Engineer: The target is a DUF1642 domain-containing protein from Streptococcus suis: MDGYEIEREKLYTVEIPDPNCLDVVTFLCKENGKVFIGGDIFWDELPNYNWKKEPENQLTESEIKQDFEWAWQFREEV

The starting antibody Fv, each chain numbered sequentially, is: VH: EVQLQQSGAELVRPGALVKLSCKASGFDIADFIIHWVKQRPEQGLELIGWIYAGADIIIYDPKFQDKASITADTSSNTAYLQLSSLTSEDTAVYYCARKNNARLKYWGQGTTLTVSS VL: DIKMTQSPSSMSASLGESVTITCKASRDVSIFLSWYQQKPWKSPKTLIYYAKRLADGVPSRFSGSGSGQDYSLTISSLESDDTATYYCLQSISTPLTFGSGTKLELK

Analyst: Every structure and binding effect here comes from computation, not experiment.

Engineer: Light S91, in CDR-L3, grazes target I41. How does S91N affect predicted recognition?

Analyst: It looks essentially the same, so the starting design remains the parent. Asparagine only brushes target D40 and I41, and a new backbone hydrogen bond from light I92 to target W43 brings no evident benefit.

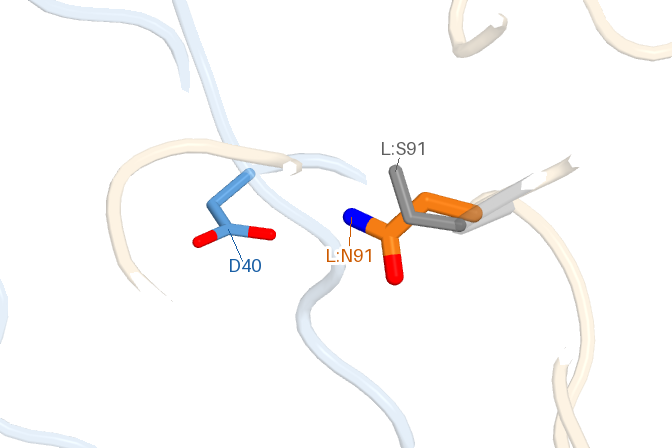
Light S91N near target D40, with the old side chain gray, the new one orange and target residues blue. In every panel, a dashed line is a polar contact in that particular model; the text counts only contacts that most of the models share.

Engineer: Heavy F32 rests on target E54, and light F32 on target V24, G39 and D40. Does heavy F32I/light F32V outperform the parent?

Analyst: No, it is predicted to bind far worse. No reliable pose emerges to show new contacts. Smaller, branched side chains may not cover what the flat rings do, though either substitution could be responsible.

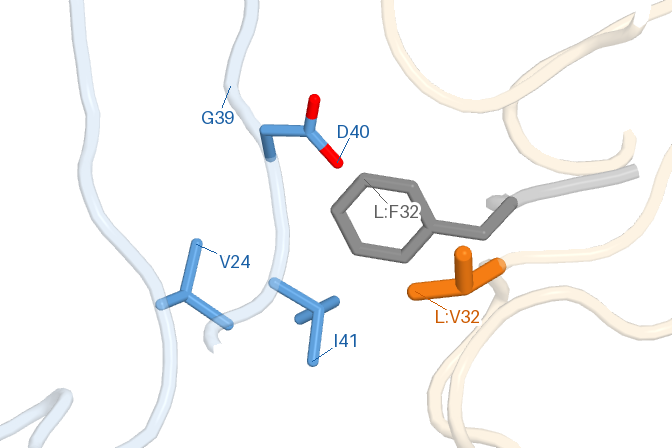
Light F32V with target V24, G39, D40 and I41.

Engineer: In CDR-H3, heavy N100 lies against target E54, while heavy A102 skims target G39 and D40. What does N100K/A102W do to the complex?

Analyst: It is predicted to weaken it greatly, leaving the pose uncertain. Two larger side chains may crowd this loop against the target, but their effects cannot be separated.

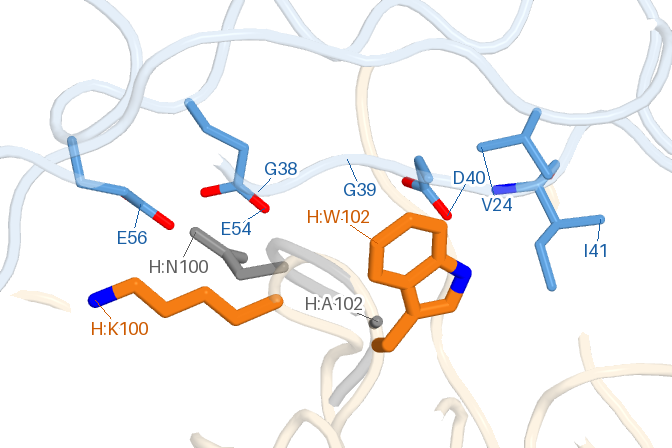
Heavy N100K/A102W with target G39, D40, E54 and E56.

Engineer: Heavy Y106 has no consistent contact. Light Y50 covers target F36, G38 and G39 and hydrogen-bonds to the G39 backbone. Is heavy Y106W/light Y50L better or worse?

Analyst: Worse, by prediction. Tryptophan only grazes target E54 and E56, and leucine keeps just G38. Heavy N101 trades its hydrogen bond with target N57 for one with the G39 backbone, and heavy R103 loses its salt bridge to target E56. Glycines leave a strand's backbone exposed, which probably suits a flat ring with a hydroxyl better than leucine.

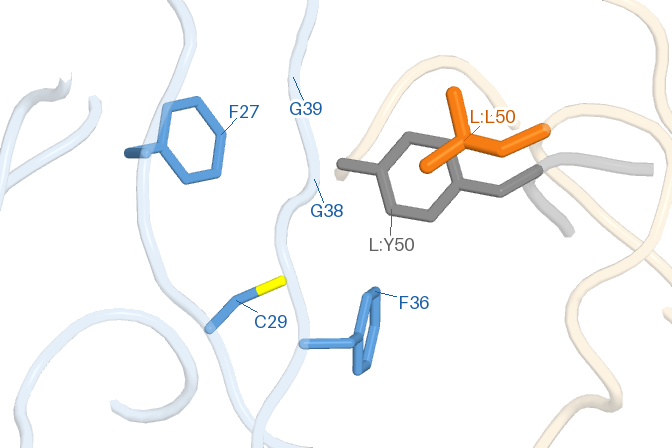
Light Y50L with target F36, G38 and G39.

Engineer: How does replacing that same tyrosine alone, with light Y50R, affect recognition?

Analyst: Predicted recognition suffers badly, and no dependable pose is found. This isolates the position's importance. Arginine can donate hydrogen bonds, but its flexible, charged chain seems a poor substitute for the ring.

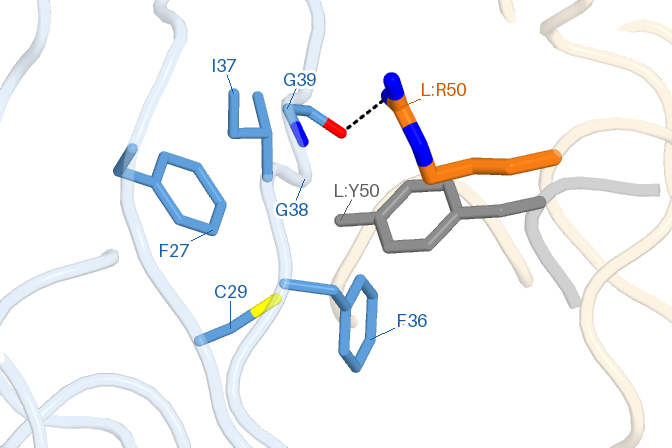
Light Y50R with target F36, G38 and G39.

Engineer: Light Y49, a framework residue, contacts target E31 and F36 and hydrogen-bonds to E31. Light R53 touches target F36, near the like-charged target K34. Does Y49R/R53V beat the parent?

Analyst: No, it underperforms in the prediction. The new arginine forms salt bridges with target E31 and E56, and valine meets target E31 and F36. Heavy R103 already pairs with both glutamates, so more positive charge may not repay the loss of a ring against F36.

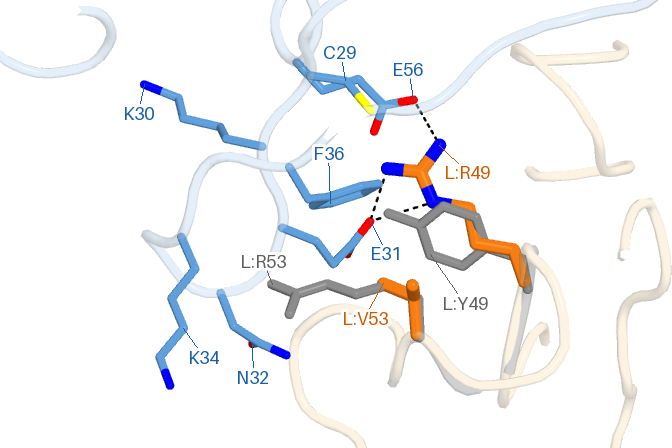
Light Y49R/R53V with target E31, K34, F36 and E56.

Engineer: Heavy D31 leans on target K53, and light R53 still sits on target F36. What does heavy D31E/light R53H do to the complex's strength?

Analyst: Nothing notable is predicted, so the parent stays. The longer glutamate reaches target N50 and forms a salt bridge with K53. Histidine keeps F36 without the charge clash at target K34. Both look helpful, but exposed charges may count for little when water screens them.

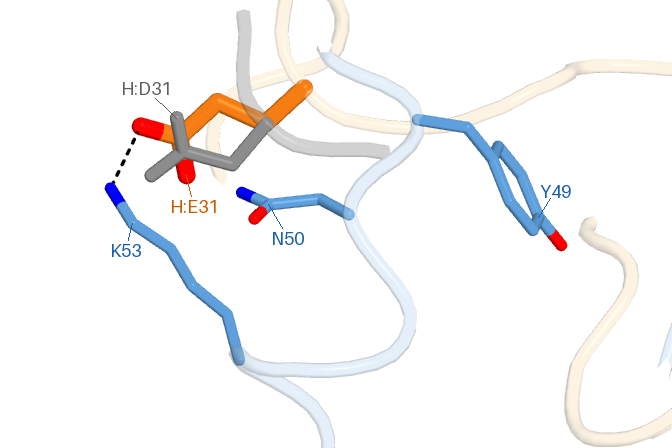
Heavy D31E with target Y49, N50 and K53.

Engineer: Heavy K99, in CDR-H3, forms a salt bridge with target D40. Does K99E leave binding better or worse?

Analyst: Better, as predicted, and this becomes the parent. Glutamate now sits near the like-charged D40, and light D56 loses a backbone hydrogen bond to target E31. The contacts do not explain the gain, though the salt bridge appears dispensable.

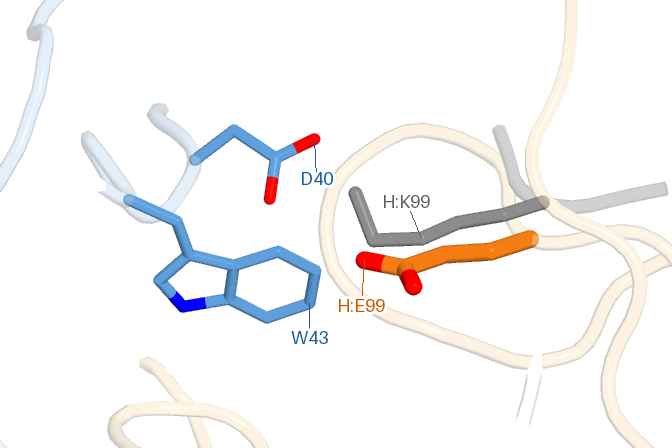
Heavy K99E with target D40 and W43.

Engineer: In this parent, heavy F32 only grazes target E54. How does F32L affect recognition?

Analyst: Predicted recognition is about equal, and the parent stays. Leucine makes the same faint contact, suggesting that this position needs no ring. That casts suspicion on light F32V in the earlier pair, although isoleucine here could behave differently from leucine.

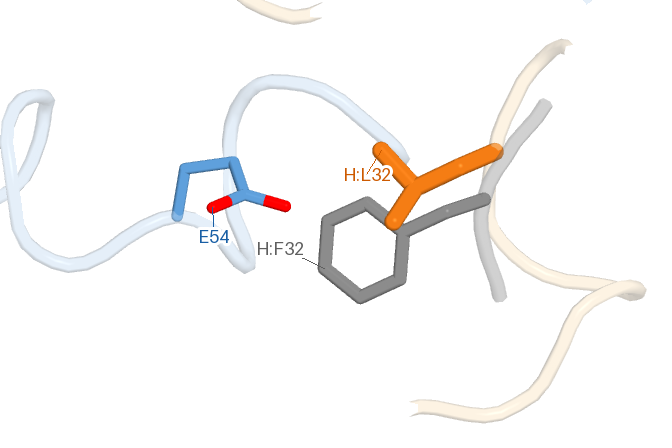
Heavy F32L beside target E54.

Engineer: Light Y50 lies across target F36, G38 and G39, and light L54 makes a backbone hydrogen bond to target N32. Does Y50D/L54R outperform the parent?

Analyst: No, modelled binding is weaker. Aspartate hardly reaches the glycines, arginine only skims target E31 and N32, and both hydrogen bonds disappear. A short, charged side chain probably leaves the strand uncovered, though L54R may share the cost.

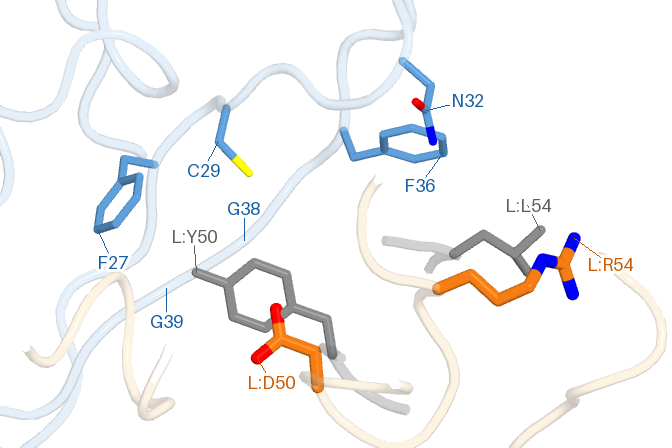
Light Y50D/L54R with target N32, F36, G38 and G39.

Engineer: Heavy I59 has no persistent contact, while light Y50 retains its hold on the strand. What does heavy I59F/light Y50R do?

Analyst: It weakens the predicted complex sharply. Phenylalanine finds no steady partner, arginine touches only target G38, and heavy N101 swaps hydrogen bonds with target E56 and N57 for one with the G39 backbone. Y50R was damaging alone, so it is the likely cause.

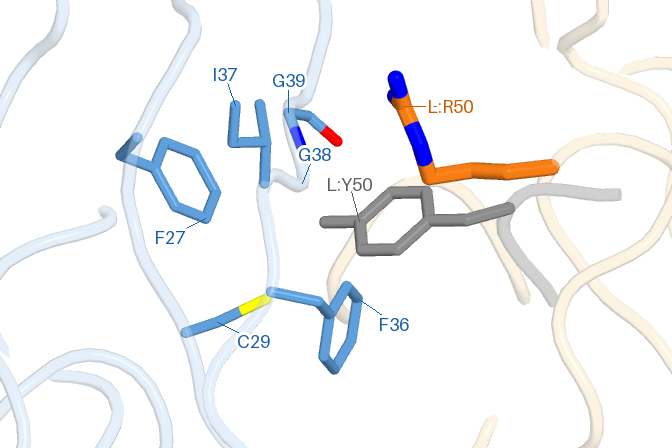
Light Y50R with target F27, F36, G38 and G39.

Engineer: Heavy A55 makes no regular contact, and light F32 covers target V24, G39 and D40. Is heavy A55V/light F32L better or worse?

Analyst: Predicted binding is worse. Valine just brushes target L46. Leucine keeps V24 and D40 but misses G39, and light L54 loses its hydrogen bond to target N32. A flat ring may fit best over this glycine, although neither substitution is isolated.

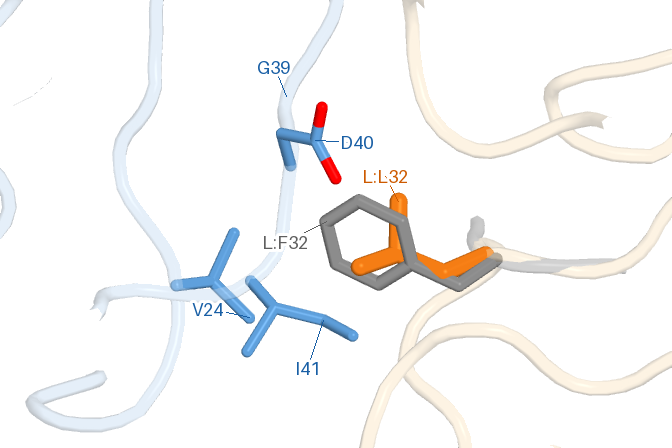
Light F32L with target V24, G39, D40 and I41.

Engineer: Heavy E99 sits near the negative charge of target D40. How does E99R affect recognition?

Analyst: It looks unchanged in the prediction, so glutamate stays. Arginine forms a salt bridge with D40 and contacts target I41, while heavy A102 gains a backbone hydrogen bond to D40. With opposite charges faring alike and lysine trailing glutamate, charge alone cannot explain this position.

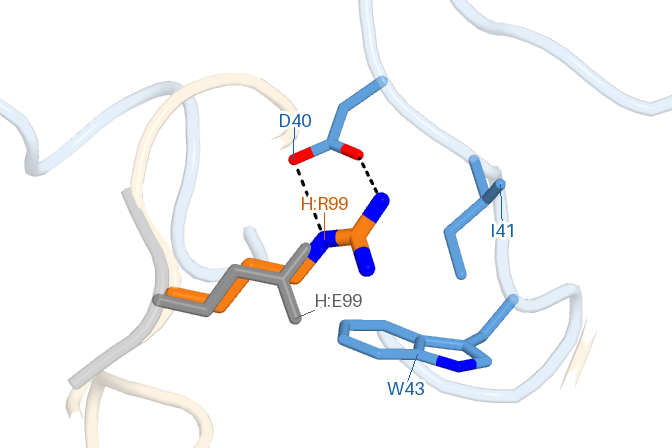
Heavy E99R with target D40, I41 and W43.

Engineer: Light T94, in CDR-L3, rests against target W43. Does T94M outperform the parent?

Analyst: No, predicted binding is on par, and threonine stays. Methionine keeps W43 and extends to target I41, but extra hydrophobic reach apparently adds little here.

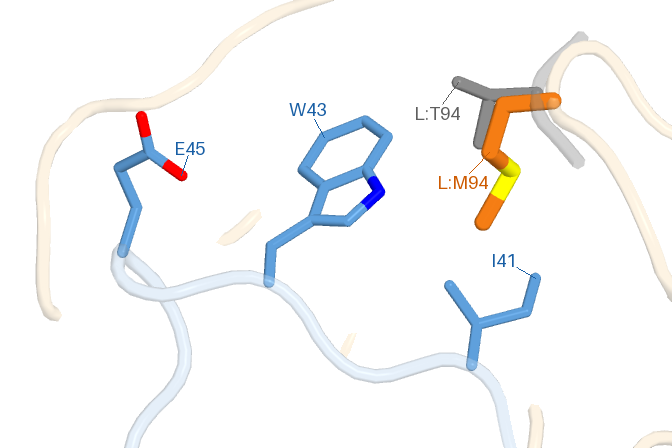
Light T94M with target I41, W43 and E45.

Engineer: Heavy N101 contacts target F27 and E56 and hydrogen-bonds to E56 and N57. Light S91 grazes target I41. What does heavy N101Q/light S91W do?

Analyst: It greatly weakens the modelled complex. Glutamine keeps F27 and the N57 bond but loses E56. Tryptophan only skims target I41 and W43, and light F32 slips off target G39. The longer amide may fit poorly, or the bulky indole may displace its neighbours.

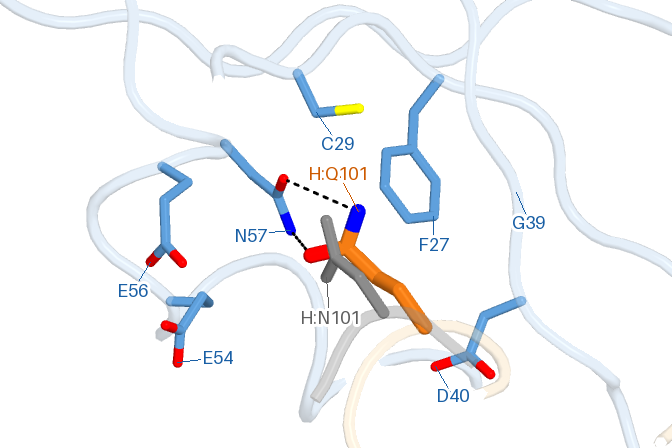
Heavy N101Q with target F27, E54, E56 and N57.

Engineer: Heavy Y52 contacts target L46 and N48 and hydrogen-bonds to the N48 backbone. Light Y50 similarly bonds to target G39 while covering F36 and G38. Is heavy Y52V/light Y50N better or worse?

Analyst: Far worse, according to the prediction. Valine retains only L46, and asparagine scarcely meets the strand. Each position loses a ring and a hydrogen bond to the target's backbone, so both could contribute.

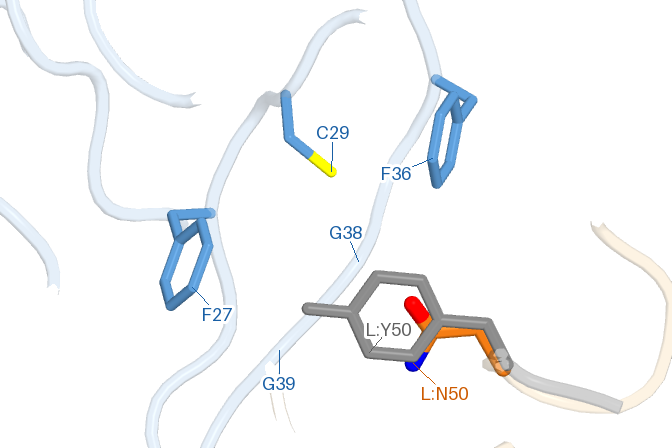
Light Y50N with target F36, G38 and G39.

Engineer: Heavy I57 sits against target E45 and L46, and light T94 against target W43. How does heavy I57T/light T94N affect recognition?

Analyst: Predicted recognition improves, making this the parent. Threonine keeps L46, heavy I59 takes over E45, and asparagine keeps W43. Light F32 gains target I41, while heavy N101 loses packing against target F27 and E56. Small polar residues may suit this partly acidic loop, but neither substitution can take the credit alone.

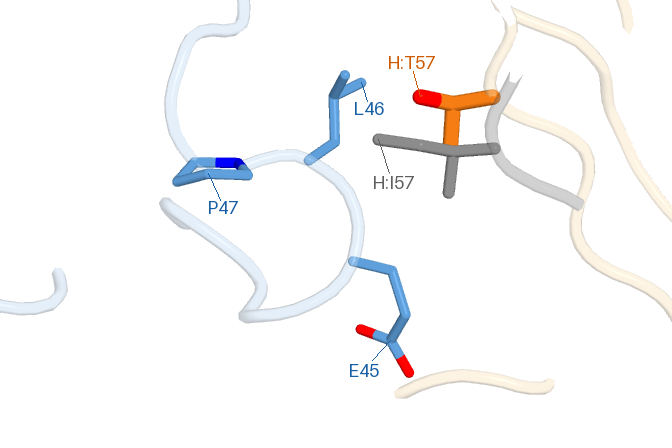
Heavy I57T with target E45, L46 and P47.

Engineer: Heavy E99 still neighbours target D40. Does E99R outperform this new parent?

Analyst: No, predicted binding is again on par, so glutamate stays. The D40 salt bridge and target I41 contact return, while heavy I33 shifts from target L46 to W43 and light Y49 loses target F36. Gains and losses may cancel.

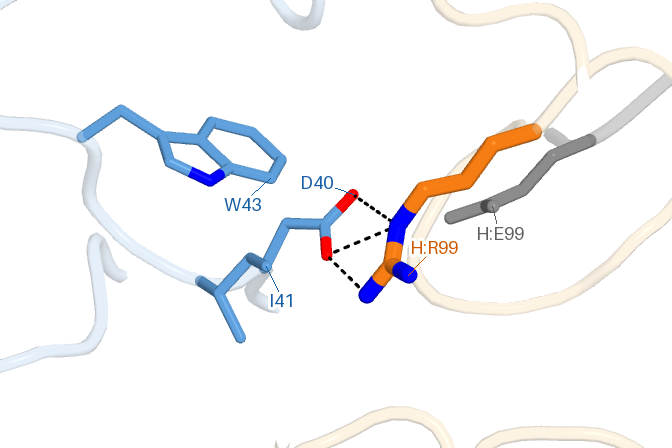
Heavy E99R beside target D40, I41 and W43.

Engineer: Which design is best overall?

Analyst: The one carrying heavy I57T/K99E and light T94N. It is predicted to bind far better than the start, with moderate confidence in its interface: VH: EVQLQQSGAELVRPGALVKLSCKASGFDIADFIIHWVKQRPEQGLELIGWIYAGADTIIYDPKFQDKASITADTSSNTAYLQLSSLTSEDTAVYYCARENNARLKYWGQGTTLTVSS VL: DIKMTQSPSSMSASLGESVTITCKASRDVSIFLSWYQQKPWKSPKTLIYYAKRLADGVPSRFSGSGSGQDYSLTISSLESDDTATYYCLQSISNPLTFGSGTKLELK

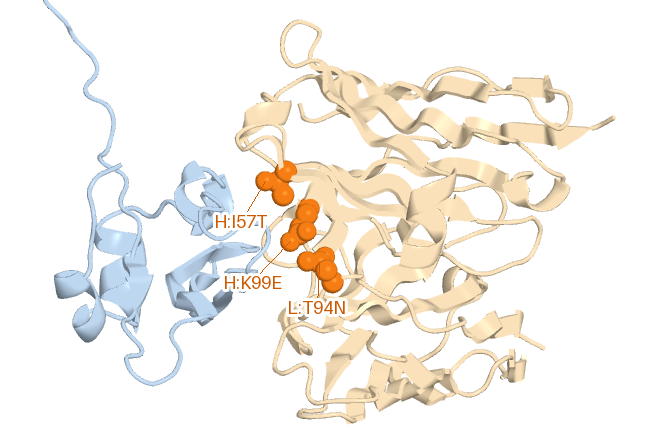
The final complex, with the target pale blue, the binder pale orange and side chains that differ from the start as orange spheres.

Engineer: What does this target want from a binder?

Analyst: The predictions favor aromatic cover over the target's strand from F36 to I41. The clearest case is light Y50, whose ring spans F36, G38 and G39 while it hydrogen-bonds to the backbone. Light Y49 and light F32 flank it and look worth keeping, though that evidence comes from paired substitutions.

Heavy I33, W50 and Y52 supply hydrophobic surface around target L46, with small polar residues favored together at heavy 57 and light 94. In CDR-H3, heavy N101 hydrogen-bonds to target N57, and heavy R103 and K105 meet the target's acidic E31 and E56 patch. Heavy 99 accepts glutamate or arginine, and heavy 32 tolerates leucine.

The predictions argue against replacing light Y50, shrinking light F32, enlarging heavy residues 100 to 102, or counting on an added salt bridge to improve binding.